# Mutating a minibinder against a Memo-like protein

The target is a Memo-like protein from Digenea, or possibly one domain of it: MFLTRNPFTIVPLVVGTLTPEIEAAYGEILAPYLADPETVFVISSDFCHWGRRFRFQYYDQADGEIWQSIEKLDLQGMNAIGSLDPEEFTAYLRKYGNTICGRRGISVLLNAIQKMNRDRSKSGHELRFLKYAQSSQCRSLDDSSVSYAAASLVTRH

Our starting point is this 65-residue minibinder: VKEFDLRDRGDLIFIVKPNLTEEELEEMAEDLTREFRRRYREIYGGDDDEDGNINVYRMRVYLYQ

The two are predicted to dock like this:
Amino acid sequence: MFLTRNPFTIVPLVVGTLTPEIEAAYGEILAPYLADPETVFVISSDFCHWGRRFRFQYYDQADGEIWQSIEKLDLQGMNAIGSLDPEEFTAYLRKYGNTICGRRGISVLLNAIQKMNRDRSKSGHELRFLKYAQSSQCRSLDDSSVSYAAASLVTRH
Amino acid sequence: VKEFDLRDRGDLIFIVKPNLTEEELEEMAEDLTREFRRRYREIYGGDDDEDGNINVYRMRVYLYQ
């Protein structure tokens, strides 16, 4: 936990339903803000919504218990996002259909990074996942859970 | 610029900046809102709809020691 003596300001963006074309366009709008070294982007998203009530019950028995399968699915998503390539994340979503509620905001940010990299010298960006958790550990088809994760995007020299 | 509503969960991006003035914060939120709506209209040819929206908010955080 960090304590700061100075206040800071936050501009929250609440992202609704978007198409890939709009995600790219909105990414272009955000790209100049990513280039500002005094600006930090933080994303928080629910990840897998698992259970009958969510109509999503992905389970690979090779992974062990259901909650372990959910964890591996979510980690694969985090790795795709961490590649900073919007097409890698899109491919992950197409393959697994994971119920990540923040997927559109994540895609907007990934497109912003891609735009910035095209327009400027490649500067190092790193996505750091700060937290991952599941609301409960599913062990049977009657269980349900919601995963969540938070990450910050930092700029390296 | 709309009041932030935590019920709009799940799809959040936070842009964190050092201590902007209220005027600077309002201008930034208005500029972003205008640019998002402009690109939406360019791509879809007109009226905003409830799908495809992005809503821009503002808040200021003070930390106790």

The site centres on two target strands, running from Phe8 to Val15 and from Val40 to Asp46. The binder's first strand pairs with both, and its second and third strands also follow the Phe8 stretch. The binder's helix lies against a target helix bearing Ile22, Tyr26, Ile29, Leu30 and Tyr33.

Every structure and binding outcome here is a computer prediction, not a measurement. We build each variant on the best design so far, the template, and compare the two.

## Phenylalanine 36 to tryptophan

If we engineer phenylalanine 36 to tryptophan into this binder, the target is predicted to find it a far looser partner. Phe36, on the binder's helix, sits among the target's Leu13, Tyr26, Ile29 and Leu30. With tryptophan, no reliable binding arrangement emerges. Probably this hydrophobic pocket is a close fit for the smaller ring. We keep the template.

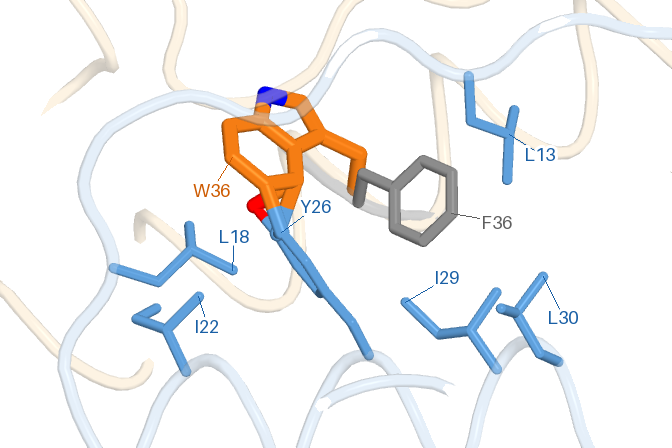
Phenylalanine 36 to tryptophan near target Leu13, Tyr26, Ile29 and Leu30, with the old side chain gray, the new one orange and the target's residues blue. These views use one predicted model apiece and draw its polar contacts as dashes; the text follows the consensus of the predictions, so the two can differ.

## Leucine 32 to asparagine

Assessing leucine 32 to asparagine, we find that the binder falls far short of the template in predicted binding. Leu32, one helical turn from Phe36, rests against the target's Tyr33, and without it the complex cannot be modelled with confidence. A polar amide is presumably a poor cover for that aromatic ring. Leucine stays.

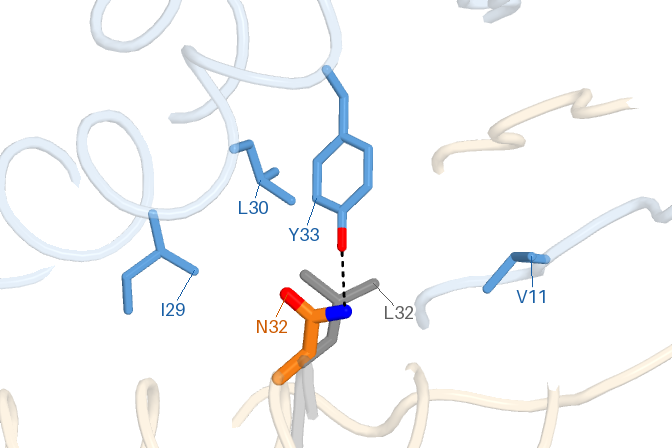
Leucine 32 to asparagine near target Val11, Ile29, Leu30 and Tyr33.

## Glycine 52 to serine

The mutation is glycine 52 to serine, and its predicted standing is above the template. Gly52, in the loop before the binder's second strand, has no lasting contact with the target. Ser52 hydrogen-bonds to the target's Tyr26, though the binder's Phe14 stops packing against target Val42. The new bond uses the backbone, so serine may help by steadying a flexible loop in a useful shape. This becomes the template.

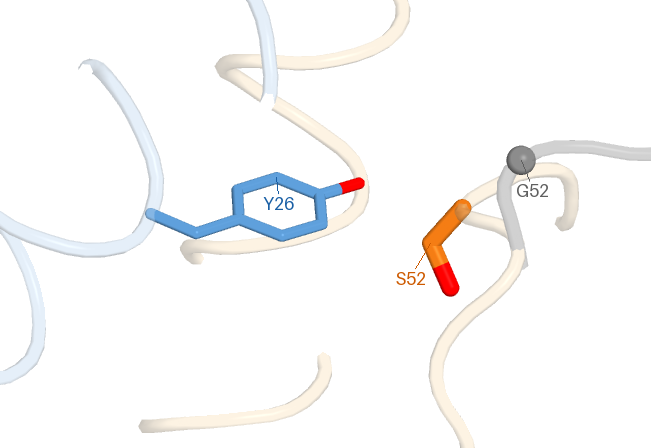
Glycine 52 to serine beside target Tyr26, with the old binder laid onto the new pose.

## Leucine 12 to phenylalanine

Give the binder leucine 12 to phenylalanine, and the target is expected to hold it about as tightly as before. Both side chains touch the target's Val14 from the first strand. Phe12 adds a backbone bond with target Ser44, and the binder's Phe14 regains Val42, but its Asp11 loses hydrogen bonds to the target backbone at Arg104 and Gly105. Gains and losses seem to cancel, and the template stands.

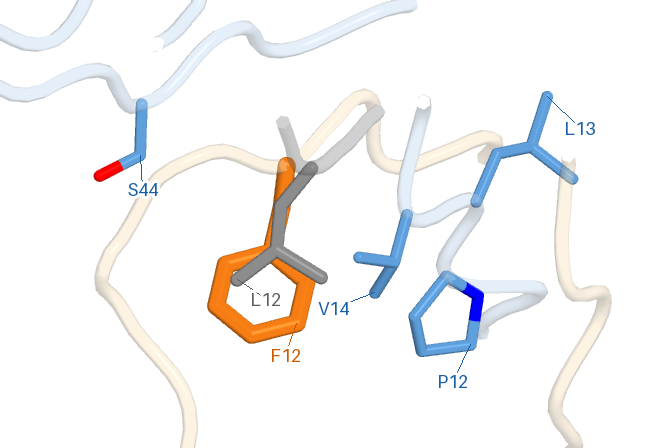
Leucine 12 to phenylalanine near target Pro12, Leu13, Val14 and Ser44.

## Leucine 32 to tryptophan, phenylalanine 36 to methionine, tyrosine 44 to serine, methionine 59 to serine

With these four mutations, the binder is predicted to underperform the template by a wide margin. On the helix, Trp32 reaches beyond the target's Tyr33 to Val11, Leu13 and Leu30, and Met36 keeps the pocket contacts but loses a backbone bond to Tyr26. Ser44 gives up target Thr19 and Ile22, while Ser59, on the third strand, gives up Pro12.

The binder's Ile13 also loses target Leu13, Val15 and Phe41. Perhaps the bulky tryptophan disturbs this neighbouring core, but we cannot single out one mutation, and none is kept.

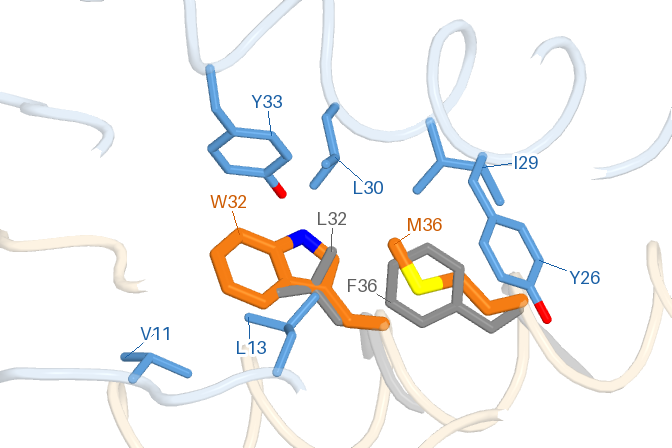
Phenylalanine 36 to methionine and leucine 32 to tryptophan near target Val11, Leu13, Tyr26, Ile29, Leu30 and Tyr33.

## Glutamate 22 to aspartate

For glutamate 22 to aspartate, the prediction is level with the template. Neither residue makes a stable target contact from this spot early in the binder's helix. Shortening the side chain while keeping its charge apparently matters little here, and glutamate remains.

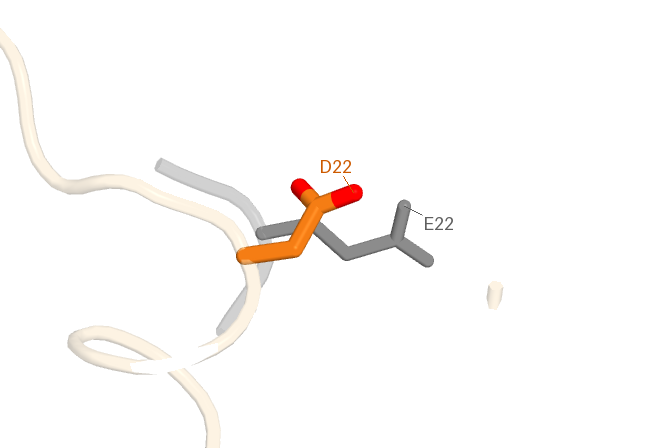
Glutamate 22 to aspartate, with no target residue close enough to draw.

## Phenylalanine 4 to tyrosine, glycine 10 to methionine, isoleucine 15 to arginine, leucine 63 to isoleucine

If these four go into the binder, the target is predicted to find it a looser partner. In the loops, Tyr4 leaves the target's Pro12, Met10 takes up that contact, and Ile63 preserves the one with Phe8. On the first strand, Ile15 pairs with target Val11 and nestles against Leu13 and Phe41, whereas Arg15 pairs with Val40 and lies against Phe8 and Ile10.

The binder's Leu12 now pairs with target Leu13, and its Asp11 loses the bond to Val15. The strand seems to have slipped out of register, possibly to avoid burying arginine's charge, though that mutation is not tested alone. We keep the template.

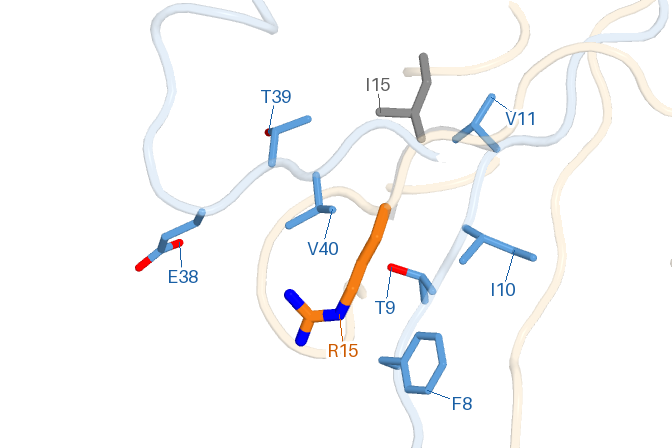
Isoleucine 15 to arginine near target Phe8, Ile10, Val11 and Val40.

## Valine 16 to asparagine, leucine 20 to phenylalanine, asparagine 55 to aspartate, tyrosine 64 to glutamate

Assessed together, these mutations leave the binder behind the template in predicted binding. Asn16, on the first strand, keeps its backbone bond with the target's Val40 but no longer packs against it, and sets a polar group against Phe8 and Ile10. In the loops, Phe20 loses target Thr9 and Glu64 loses Leu3. Asp55 retains the second strand's bond with Val14. The binder's Phe4, Ile13 and Ile15 also shed contacts, so the cost may be a general loosening of hydrophobic packing. Nothing carries forward.

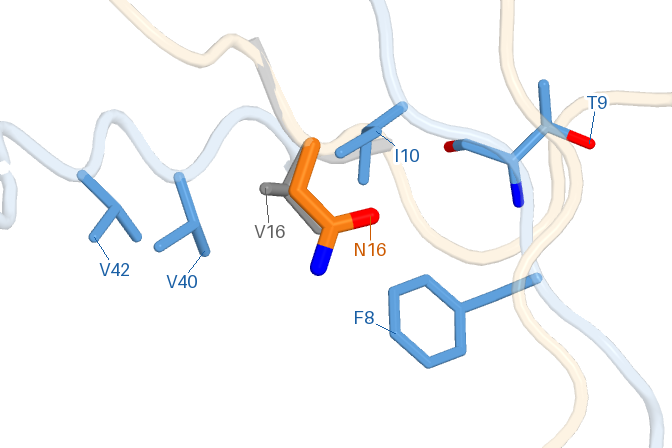
Valine 16 to asparagine near target Phe8, Ile10, Val40 and Val42.

## Leucine 12 to lysine, asparagine 19 to aspartate, methionine 28 to isoleucine, tyrosine 44 to arginine

This set of mutations stands above the template in the prediction. Lys12 trades packing on the target's Val14 for a backbone bond with Ser44. Asp19, just past the first strand, adds a backbone bond to its contact with target Pro7. On the helix, Ile28 keeps target Tyr33 but loses Val11, and Arg44 lets go of Thr19 and Ile22. The binder's Phe14 recovers Val42, while its Lys17 loses one bond to Thr9.

Extra backbone pairing at both ends of the strand may explain the gain, although Phe12 made the same Ser44 bond without net benefit. We cannot assign individual credit, and all four enter the new template.

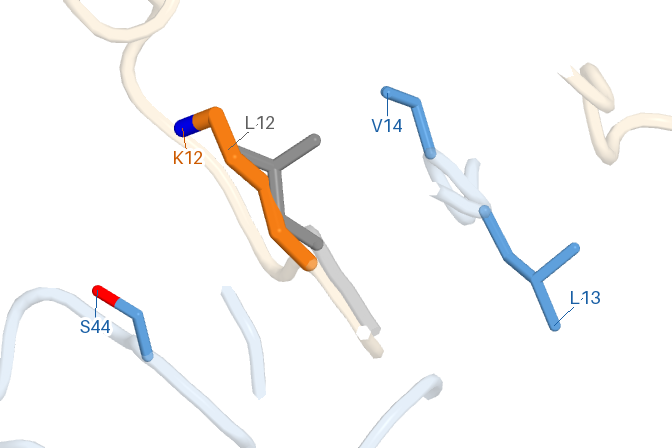
Leucine 12 to lysine near target Leu13, Val14 and Ser44.

## Proline 18 to arginine

Engineer in proline 18 to arginine, and the target is expected to find an essentially unchanged partner. Pro18, ending the first strand, touches the target's Glu38 and bonds to Thr9 through its backbone. Arg18 exchanges both for packing against Phe8, apparently an even trade. Proline stays.

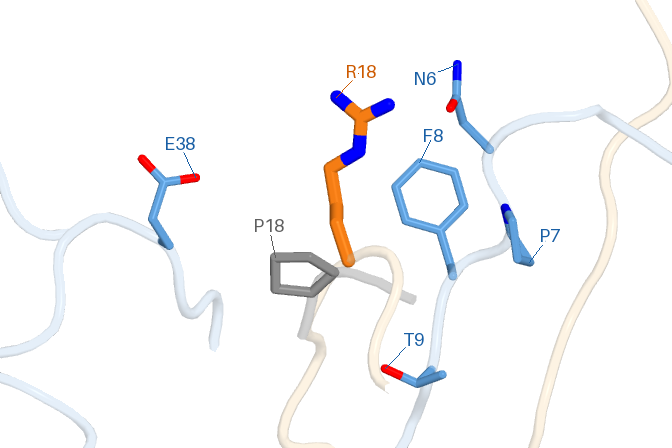
Proline 18 to arginine near target Phe8, Thr9 and Glu38.

## Asparagine 55 to serine

When we assess asparagine 55 to serine, the binder is predicted to perform like the template. This second-strand position pairs with the target's Val14 through the backbone, which serine does too, as aspartate did. The binder's Lys12 loses its bond to target Ser44 at no evident cost, so that bond alone is probably not decisive. The template stands.

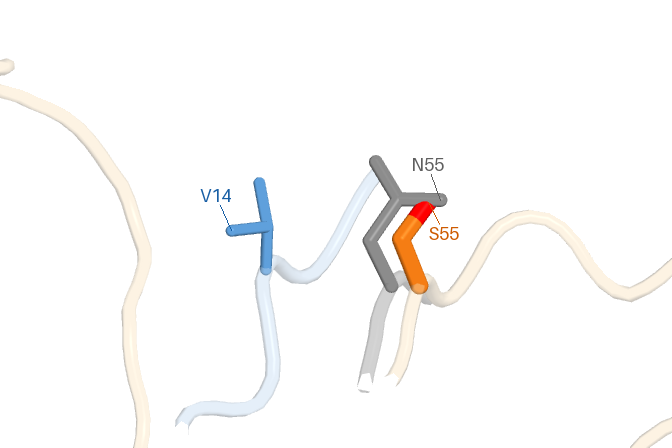
Asparagine 55 to serine beside target Val14.

## Methionine 59 to aspartate

Next is methionine 59 to aspartate, whose predicted standing matches the template. Asp59 keeps the third strand's backbone bond and packing with the target's Ile10 but loses Pro12, and the binder's Phe14 loses Ile10. The backbone pairing seems to matter more here than methionine's reach. We retain methionine.

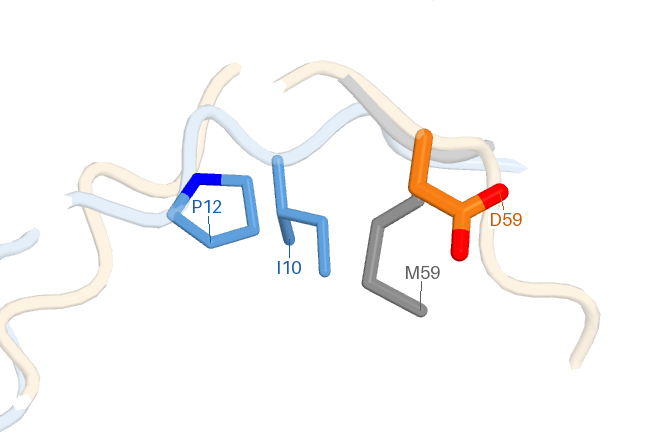
Methionine 59 to aspartate near target Ile10 and Pro12.

## Valine 61 to isoleucine

With valine 61 to isoleucine built in, the target is predicted to grip the binder much as before. Both residues are branched, hydrophobic and well suited to a strand. Ile61 still pairs with the target's Phe8 and touches Ile10, but stops packing on Phe8. The binder's Ile13 gains target Ile43 and its Lys17 regains a bond to Thr9, with no net benefit. Valine stays.

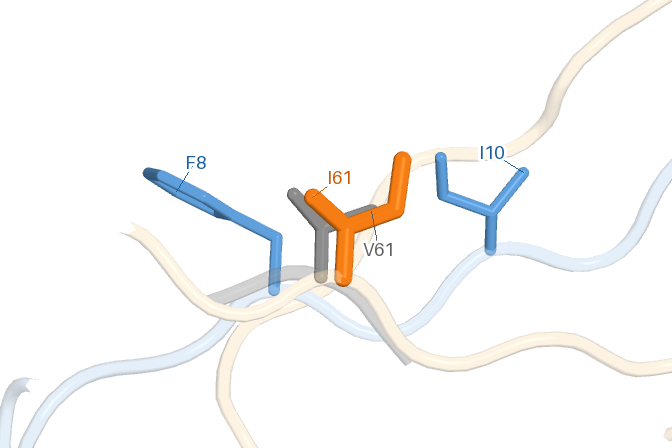
Valine 61 to isoleucine near target Phe8 and Ile10.

## Arginine 58 to glutamine

On assessment, arginine 58 to glutamine leaves the binder's predicted performance about the same. Between the second and third strands, either residue only grazes the target's Ile10 and Pro12, so the positive charge seems to contribute little. The template is unchanged.

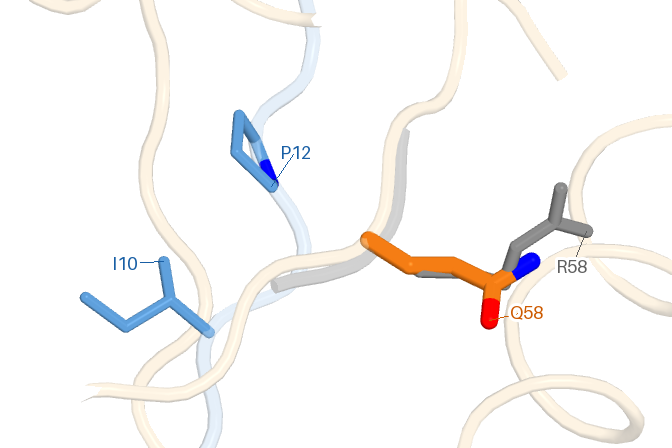
Arginine 58 to glutamine near target Ile10 and Pro12.

## Isoleucine 54 to lysine

The mutation isoleucine 54 to lysine stands far below the template in predicted binding. From the second strand, Ile54 fits against the target's Leu13, Val15 and Tyr26. Lys54 holds none of these, and the binder shifts, its Phe4 leaving target Val14 and its Val16 no longer packing on Val40. A charged side chain probably cannot settle into this hydrophobic patch. We keep isoleucine.

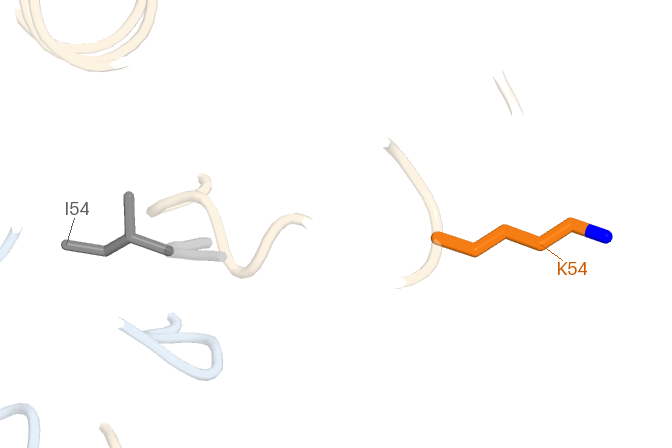
Isoleucine 54 to lysine, with the old binder laid onto the new pose and no target residue close enough to draw.

## Glycine 10 to alanine, isoleucine 13 to valine, isoleucine 43 to methionine, asparagine 53 to alanine

If we introduce these four mutations, the target is expected to find the binder a looser partner. In the loops, Ala10 gains backbone bonds to the target's Ser44 and Ser45, while Ala53 keeps its bond with Gly16 but loses Thr17. Met43 adds target Ala25 to the helix contacts. On the first strand, the shorter Val13 still touches Leu13 and Gly105 but no longer reaches Val15, Phe41 or Val108.

The binder's Asp11 also loses its pairing with target Val15, and its Phe36 loses Leu13. An underfilled core is a plausible cause, though the four changes cannot be separated. We keep the template.

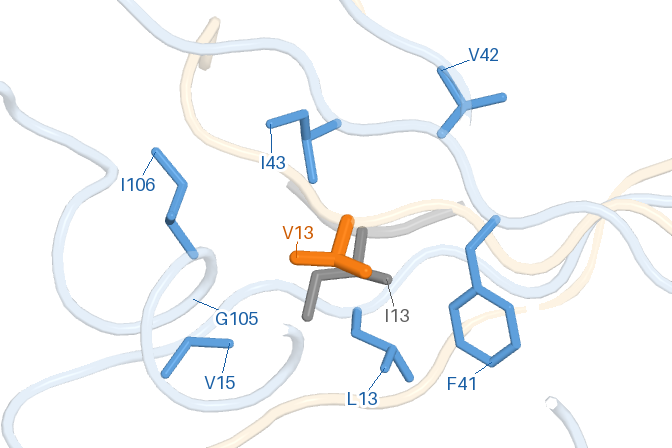
Isoleucine 13 to valine near target Leu13, Val15, Phe41 and Gly105.

## What this target wants from a binder

The best design, predicted to bind better than the start and with a confidently modelled interface, is: VKEFDLRDRGDKIFIVKPDLTEEELEEIAEDLTREFRRRYREIRGGDDDEDSNINVYRMRVYLYQ

It carries glycine 52 to serine, leucine 12 to lysine, asparagine 19 to aspartate, methionine 28 to isoleucine and tyrosine 44 to arginine.

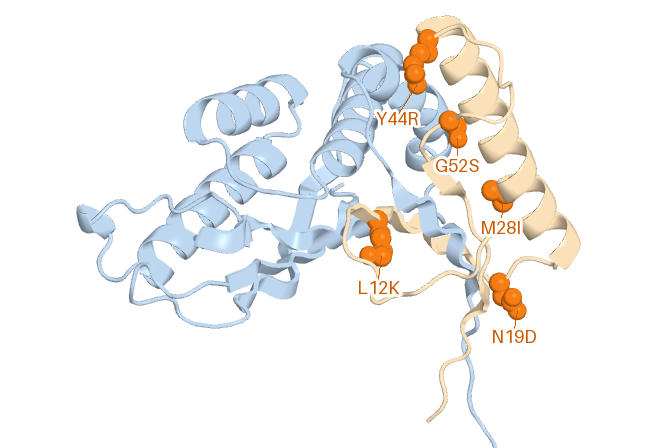
The whole final complex, with the target pale blue, the binder pale orange and the side chains that differ from the start as orange spheres.

The predictions favor a binder that pairs its backbone along the target's strands and fills the hydrophobic surface around target Leu13, Val15, Tyr26, Tyr33 and Phe41. Single mutations give the clearest support for the binder's Phe36, Leu32 and Ile54, and for serine in the loop at 52. Grouped mutations suggest, less firmly, keeping Ile13, Ile15 and Val16.

Binder positions 12, 18, 55, 59 and 61 accept the single replacements tried, as do the peripheral 22 and 58. What the predictions disfavor is polarity or charge in the hydrophobic core, a larger ring at 36, and probably a shorter side chain at 13.